Researcher: A proline opens one of the helices at this site on a tetratricopeptide repeat protein from Paracrocinitomix mangrovi, beside a stretch of hydrophobic and acidic side chains.

The target sequence is MISICESLVDKIENSKNPNLAVVSFADSLFTKRNYCLSYRIYSGCKQDAHVTSRINDIDKMVIHCDSDEEQYFAIIQTAEKYVKEGNHEKALLLFQRALAINPNDPYPKKRITDLGG

The starting design, an 89-residue minibinder, is MKFISPFKLFIYLMVDLFGKAFKKIFELKESGAPKEEYKKKLKRAVKLFKRFIKIVNKYEKENPGEDFLGDDIKKAFKKLYDEVKELIK

How do they meet?

Modeller: The binder's first helix lies against target C5, L8, V9 and I41. Its second reaches the acidic E6, D10 and E13 and that proline, P18. All structures and binding effects here are computed estimates that no experiment has checked.

Researcher: In the binder's first helix, L9 grazes target I41 and F10 rests on target L8. What do L9V and F10K do?

Modeller: The mutant is predicted to bind more weakly, with no reliable placement on the target. A charged lysine probably suits the leucine surface poorly, though the shorter valine may contribute.

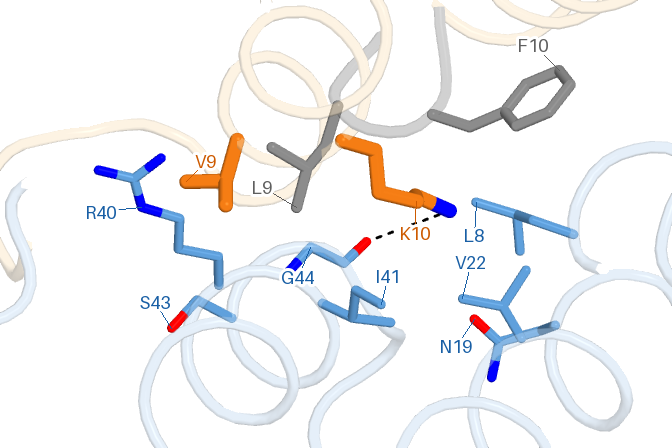
L9V and F10K near target L8 and I41, with old side chains gray, new ones orange and target residues blue. The close-ups each come from a single predicted structure, whose polar contacts are dashed; the description keeps to bonds found in a majority of the models.

Researcher: What about F10Y, Y12L and R44K? Besides F10 on target L8, Y12 has no lasting contact, and R44, in the second helix, touches target I2 and forms a salt bridge with E6.

Modeller: Expect a weaker binder, whose position is uncertain. Tyrosine may bring a hydroxyl into an oily spot, and lysine may pair less well with target E6.

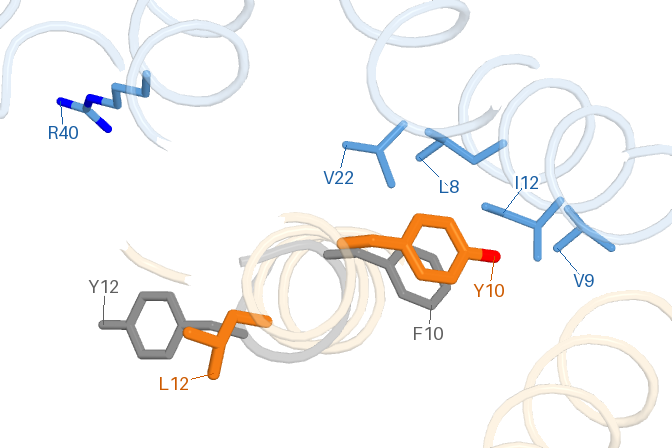
F10Y and Y12L with target L8, V9, I12 and R40.

Researcher: Take D16V, R44M and I55V. Binder D16 sits near the like-charged target E69, R44 pairs with target E6, and I55 lies on target I12 and E13.

Modeller: Together they are predicted to be damaging, and no dependable complex emerges. Losing the salt bridge could outweigh any relief from charge repulsion.

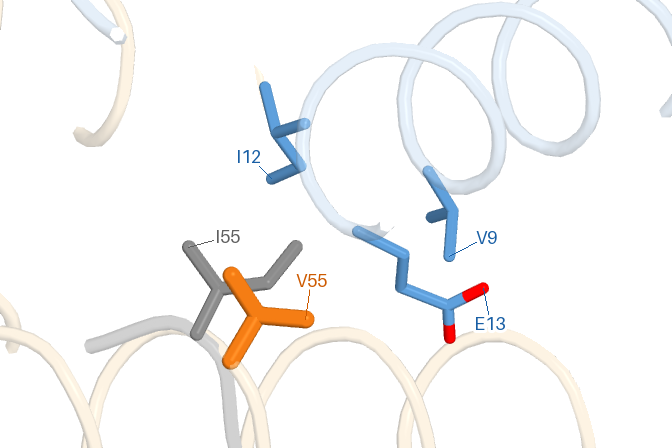
I55V beside target V9, I12 and E13.

Researcher: Binder M14 spans target C5, L8 and V9. How does M14L fare with R44K, at the partner of target E6?

Modeller: This mutant is also predicted to bind more weakly, without a settled pose. Arginine's broad charged group may matter, but R44 has never changed alone.

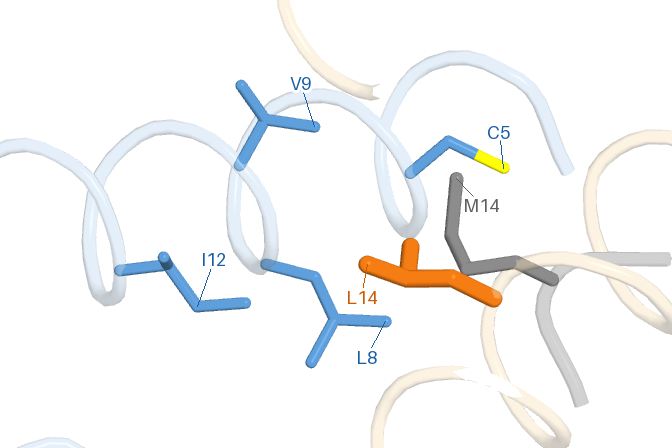
M14L among target C5, L8, V9 and I12.

Researcher: And P6I with L17A? Binder P6 brushes target N19 and V22, while L17 covers target C5.

Modeller: A weaker binder is expected. Its placement is too uncertain to read contacts from, but alanine would cover less of the cysteine, and isoleucine could crowd the start of the binder's helix.

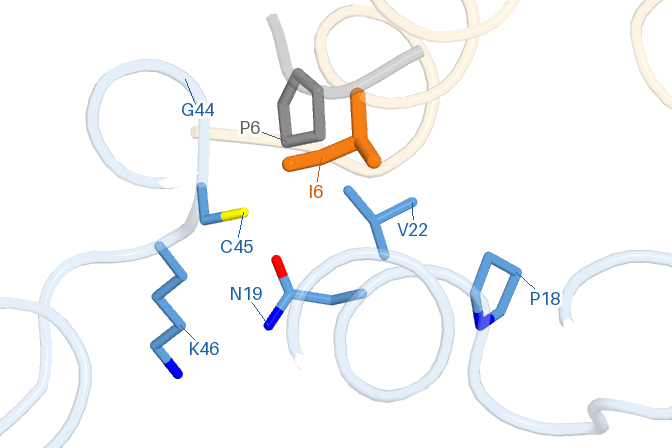
P6I near target P18, N19 and V22.

Researcher: Suppose M14F replaces the methionine on target C5, L8 and V9, and I55D the isoleucine on target I12 and E13.

Modeller: The pair is predicted to be tolerated, with little net change. Binder F14 keeps only target V9, and D55 lies against the like-charged target E13. Binder F10 gains V9 as L17 loses C5. These contacts don't explain why the cost is so small.

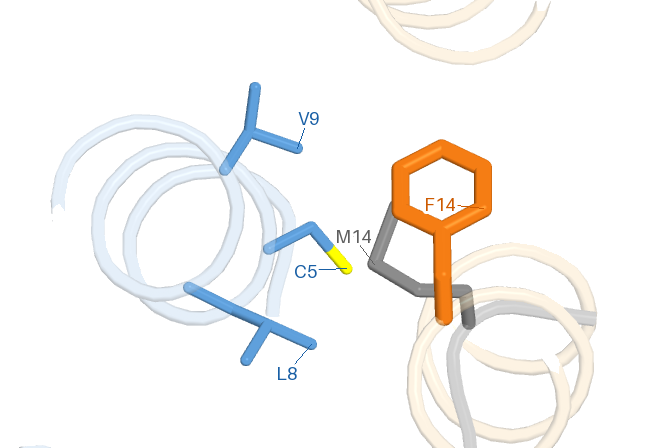
M14F beside target C5, L8 and V9.

Researcher: What of I55V with Y59F? Binder I55 meets target I12 and E13, and Y59 leans on target P18.

Modeller: Conservative as they look, they are predicted to be damaging, leaving no trustworthy pose. Since aspartate is accepted at binder position 55, simple loss of hydrophobic bulk is an unconvincing reason.

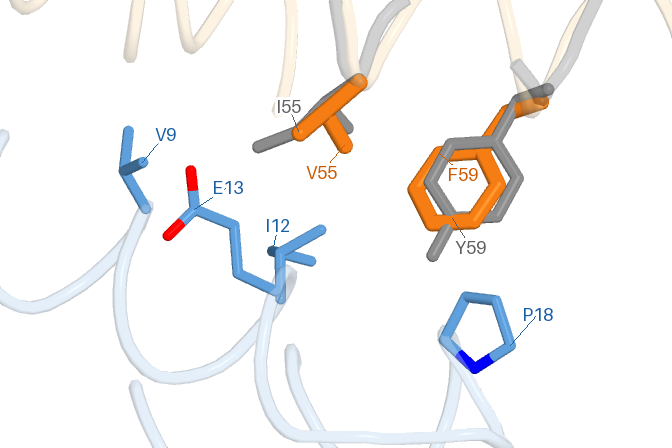
I55V and Y59F, overlaid on the earlier design's pose, with target I12, E13 and P18.

Researcher: Consider P6G and L13I. Binder P6 skims target N19 and V22, and L13 nestles against target L8 and I41.

Modeller: This mutant is predicted to bind far more tightly and becomes the best design so far. The backbone of binder G6 hydrogen-bonds to target N19, I13 keeps both partners, and F10 gains target V9. Unlike proline, glycine has a backbone NH and minimal bulk, which may let the helix settle closer. The two swaps share the credit.

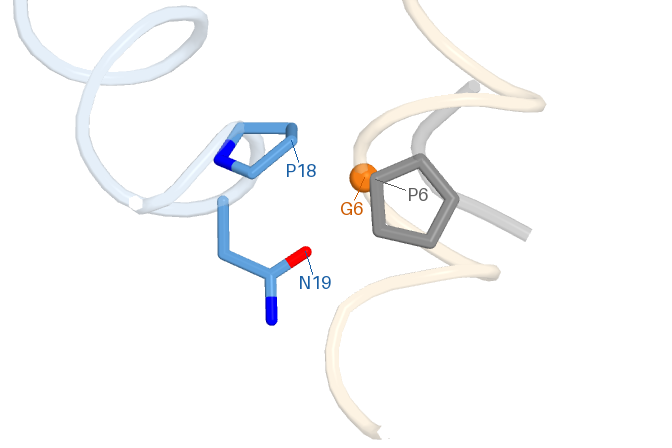
P6G by target P18 and N19, with the old binder overlaid on the new pose.

Researcher: On that design, what do I11V and A45L do? Binder I11 has no persistent contact, and A45 just reaches target I2.

Modeller: They are predicted to be advantageous, so both carry forward. Binder L45 now presses on target I2, while V11 stays out of the interface. The longer side chain plausibly fills a hydrophobic gap, although binder L17 and A21 lose target M1.

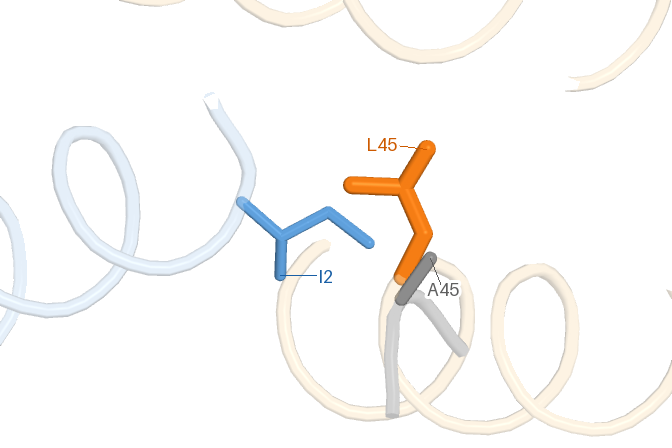
A45L next to target I2.

Researcher: Binder F10 now covers target L8, V9 and I12, and K41 lightly touches target I2. What follows from F10L and K41G?

Modeller: A much weaker binder is expected, with no credible pose. Leucine may be too small to fill the ring's place, and glycine may loosen the second helix.

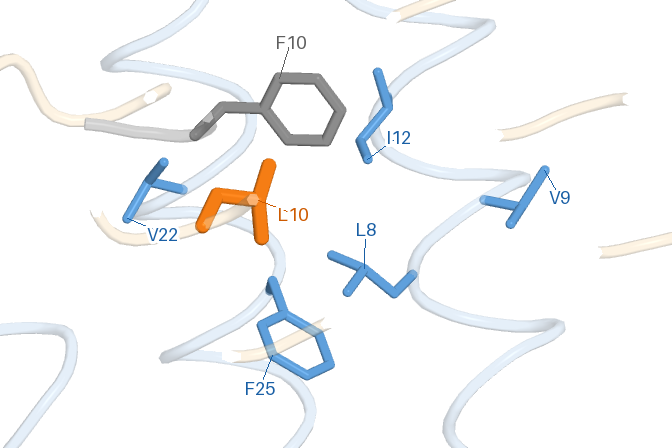
F10L among target L8, V9 and I12.

Researcher: How about F7M, Y12D and F18M? Binder F7 sits on target P18, while Y12 and F18 have no regular partners.

Modeller: The mutant is predicted to bind more tightly and is now the best design so far. Binder D12 forms a salt bridge with target R40, which I13 and D16 also come to lie against. M7 keeps target P18, M18 grazes target C5, and L17 regains target M1. Engaging the arginine may help, but the swaps aren't separated.

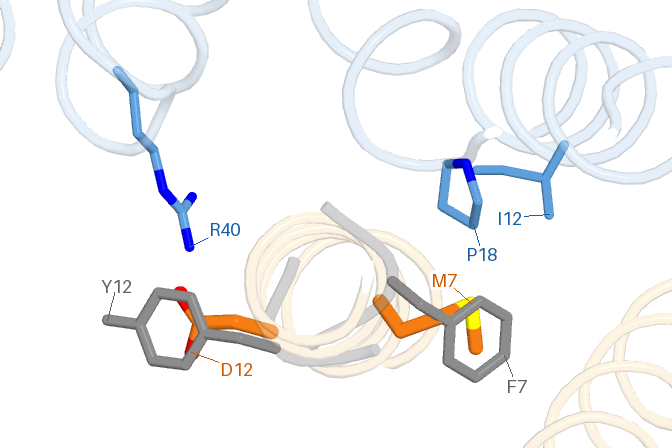
F7M and Y12D with target I12, P18 and R40.

Researcher: Binder S5 hydrogen-bonds to target N19, whereas I4 and the third helix's K74 make no stable contact. What do I4M, S5T and K74A change?

Modeller: Predicted binding is about the same, so they aren't kept. Binder T5 only brushes target N19, but M4 makes a backbone hydrogen bond with target G44, and F3 moves from target P18 to C45 and K46. A74 remains uninvolved. Gains and losses may cancel.

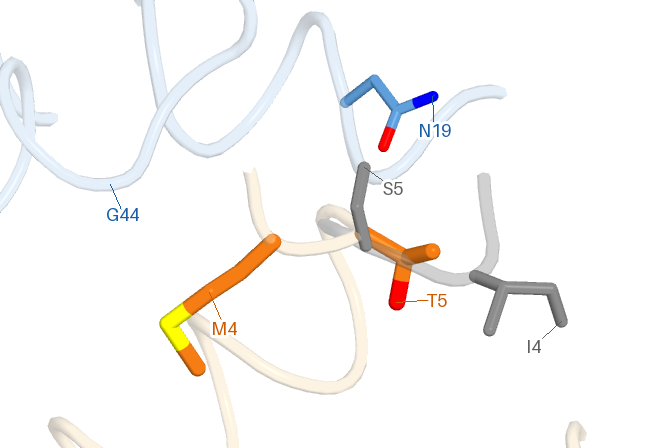
S5T and I4M near target N19 and G44.

Researcher: And S5T with M14S, changing the serine bonded to target N19 and the methionine on target C5, L8 and V9?

Modeller: These are predicted to be tolerated, without improvement. Binder T5 loses the hydrogen bond and S14 only skims target C5 and L8, while L17 gains target I4. Apparently the methionine's bulk is dispensable here, despite its central position.

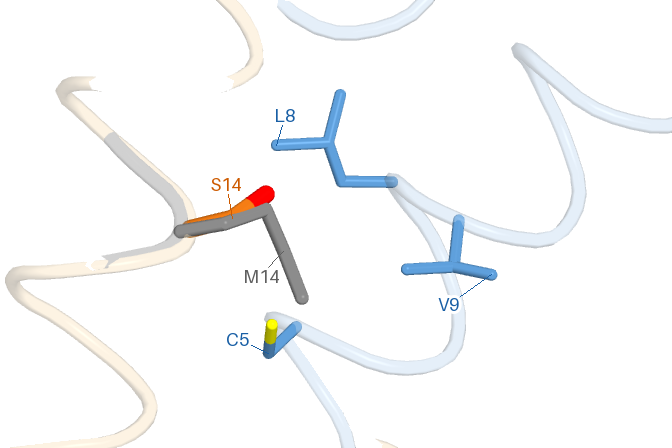
M14S facing target C5, L8 and V9.

Researcher: Neither binder E27, in the first helix, nor E83, in the third, holds a target contact. What about E27D and E83R?

Modeller: No real change in binding is predicted. The new residues also stay clear of the target, which probably explains why even a charge reversal goes unnoticed.

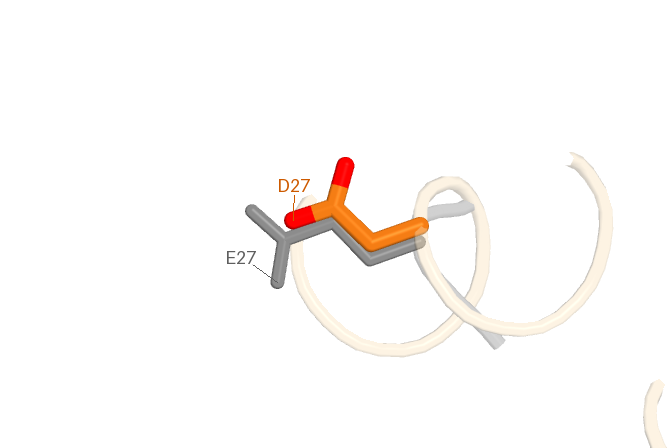
E27D, with no target residue close enough to draw.

Researcher: Take F3P, I4M and I53M. Binder F3, in the opening loop, rests on target P18, while I4 and I53 lack steady partners.

Modeller: The mutant is expected to bind about as well and isn't adopted. Binder P3 brushes target G44, C45 and K46, M4 again bonds to G44 through the backbone, and M53 stays uninvolved. Binder S5 loses its bond to target N19. This end seems to have alternative arrangements.

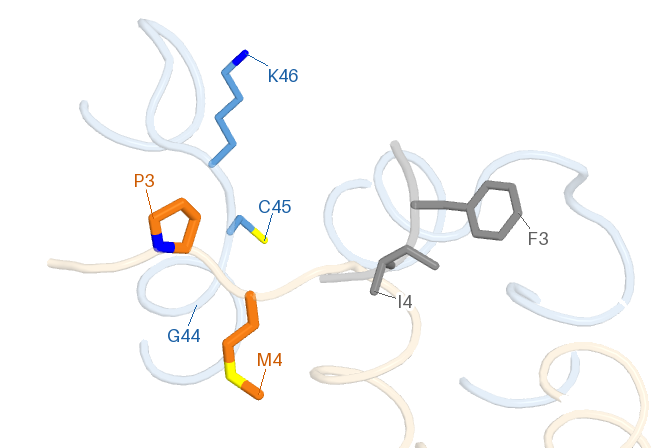
F3P and I4M by target G44, C45 and K46, with the old binder overlaid on the new pose.

Researcher: Binder K20 sits near the like-charged target R40, and I55 lies on target I12 and E13. What do K20W and I55Y do?

Modeller: They are predicted to be severely damaging. Binder W20 reaches target M1 and E70, and Y55 keeps the old partners. However, binder F3, S5 and L9 lose target P18, N19 and I41 respectively. The large rings may push the binder out of position.

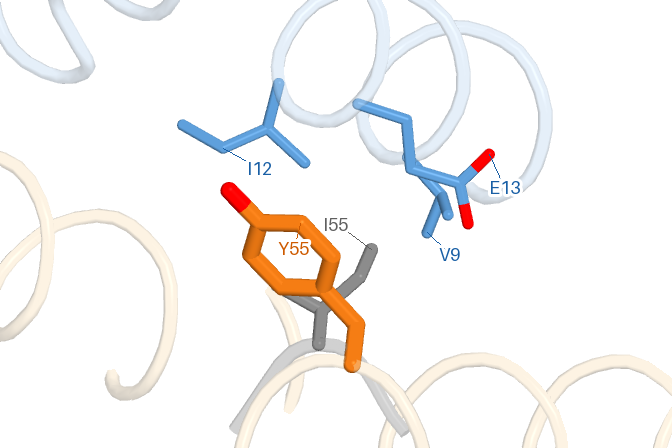
I55Y against target V9, I12 and E13.

Researcher: What about L17N and R51E? Binder L17 covers target M1 and C5, while R51 lies over target V9 and forms salt bridges with D10 and E13.

Modeller: The mutant is predicted to bind far more weakly. Binder N17 keeps only target C5, and E51 keeps target V9 without the salt bridges. Binder S5 also loses its bond to target N19. An acid facing acids is a likely cause, perhaps compounded by a polar amide on a hydrophobic patch.

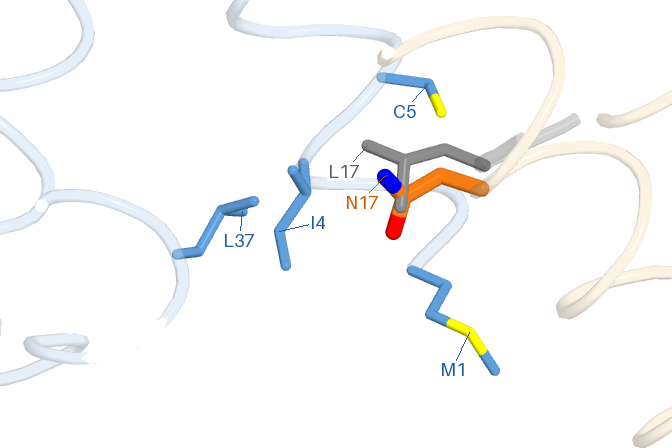
L17N near target M1, I4, C5 and L37.

Researcher: Consider G6N, D16W and R44F. Binder G6 bonds to target N19 through its backbone, D16 pairs with target R40, and R44 touches target I2 and pairs with E6.

Modeller: Expect a much weaker binder. Its N6 still hydrogen-bonds to target N19, W16 lies on target L37, R40 and D68, and F44 on target I2 and E6. Both original salt bridges vanish, and binder L9 and F10 lose target I41 and V9. The added bulk, and a new bridge from binder K20 to target D68, apparently cannot compensate.

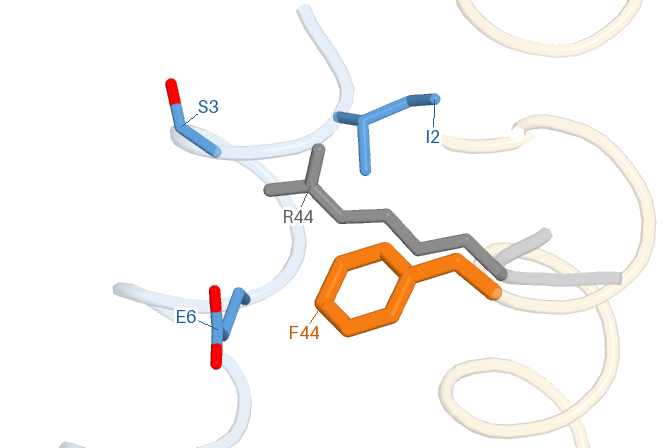
R44F beside target I2, S3 and E6.

Researcher: And K2L, D12Q and L45F? Binder K2 grazes target N19, D12 forms a salt bridge with target R40, and L45 now only skims target I2.

Modeller: The set is predicted to be tolerated, with no gain. Binder L2 has no lasting contact, Q12 merely brushes target R40, and F45 skims target I2. The salt bridge from position 12 thus seems optional, perhaps because binder D16 also pairs with R40.

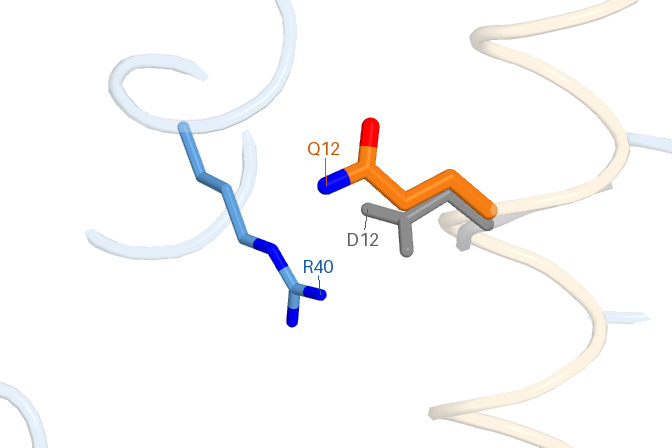
D12Q beside target R40.

Researcher: Which design is best overall?

Modeller: The one carrying P6G, F7M, I11V, Y12D, L13I, F18M and A45L. It is predicted to bind far more tightly than the start, with a confidently modelled interface.

Its sequence is MKFISGMKLFVDIMVDLMGKAFKKIFELKESGAPKEEYKKKLKRLVKLFKRFIKIVNKYEKENPGEDFLGDDIKKAFKKLYDEVKELIK

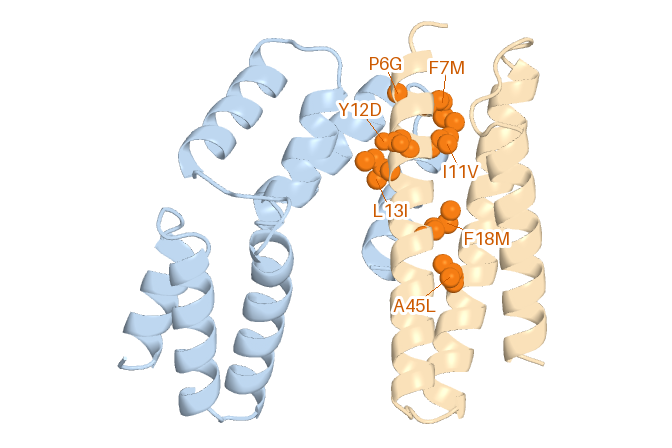
The final complex, with the target pale blue, the binder pale orange and side chains that differ from the start as orange spheres.

Researcher: What does this target want from a binder?

Modeller: The predictions favor a hydrophobic first-helix face, with binder F10 on target L8, V9 and I12, I13 on target L8 and I41, and L17 on target M1 and C5. They favor glycine at binder position 6 beside target N19, and an acid facing target R40, supplied by binder D16 and optionally D12. On the second helix, they favor binder R44 and R51 against target E6, D10 and E13. Binder position 14 and the opening loop allow more variety.

They argue against replacing binder F10 or either arginine, and against placing large rings at positions 16, 20 and 55. Because the swaps mostly come in groups, each single-residue preference remains an inference.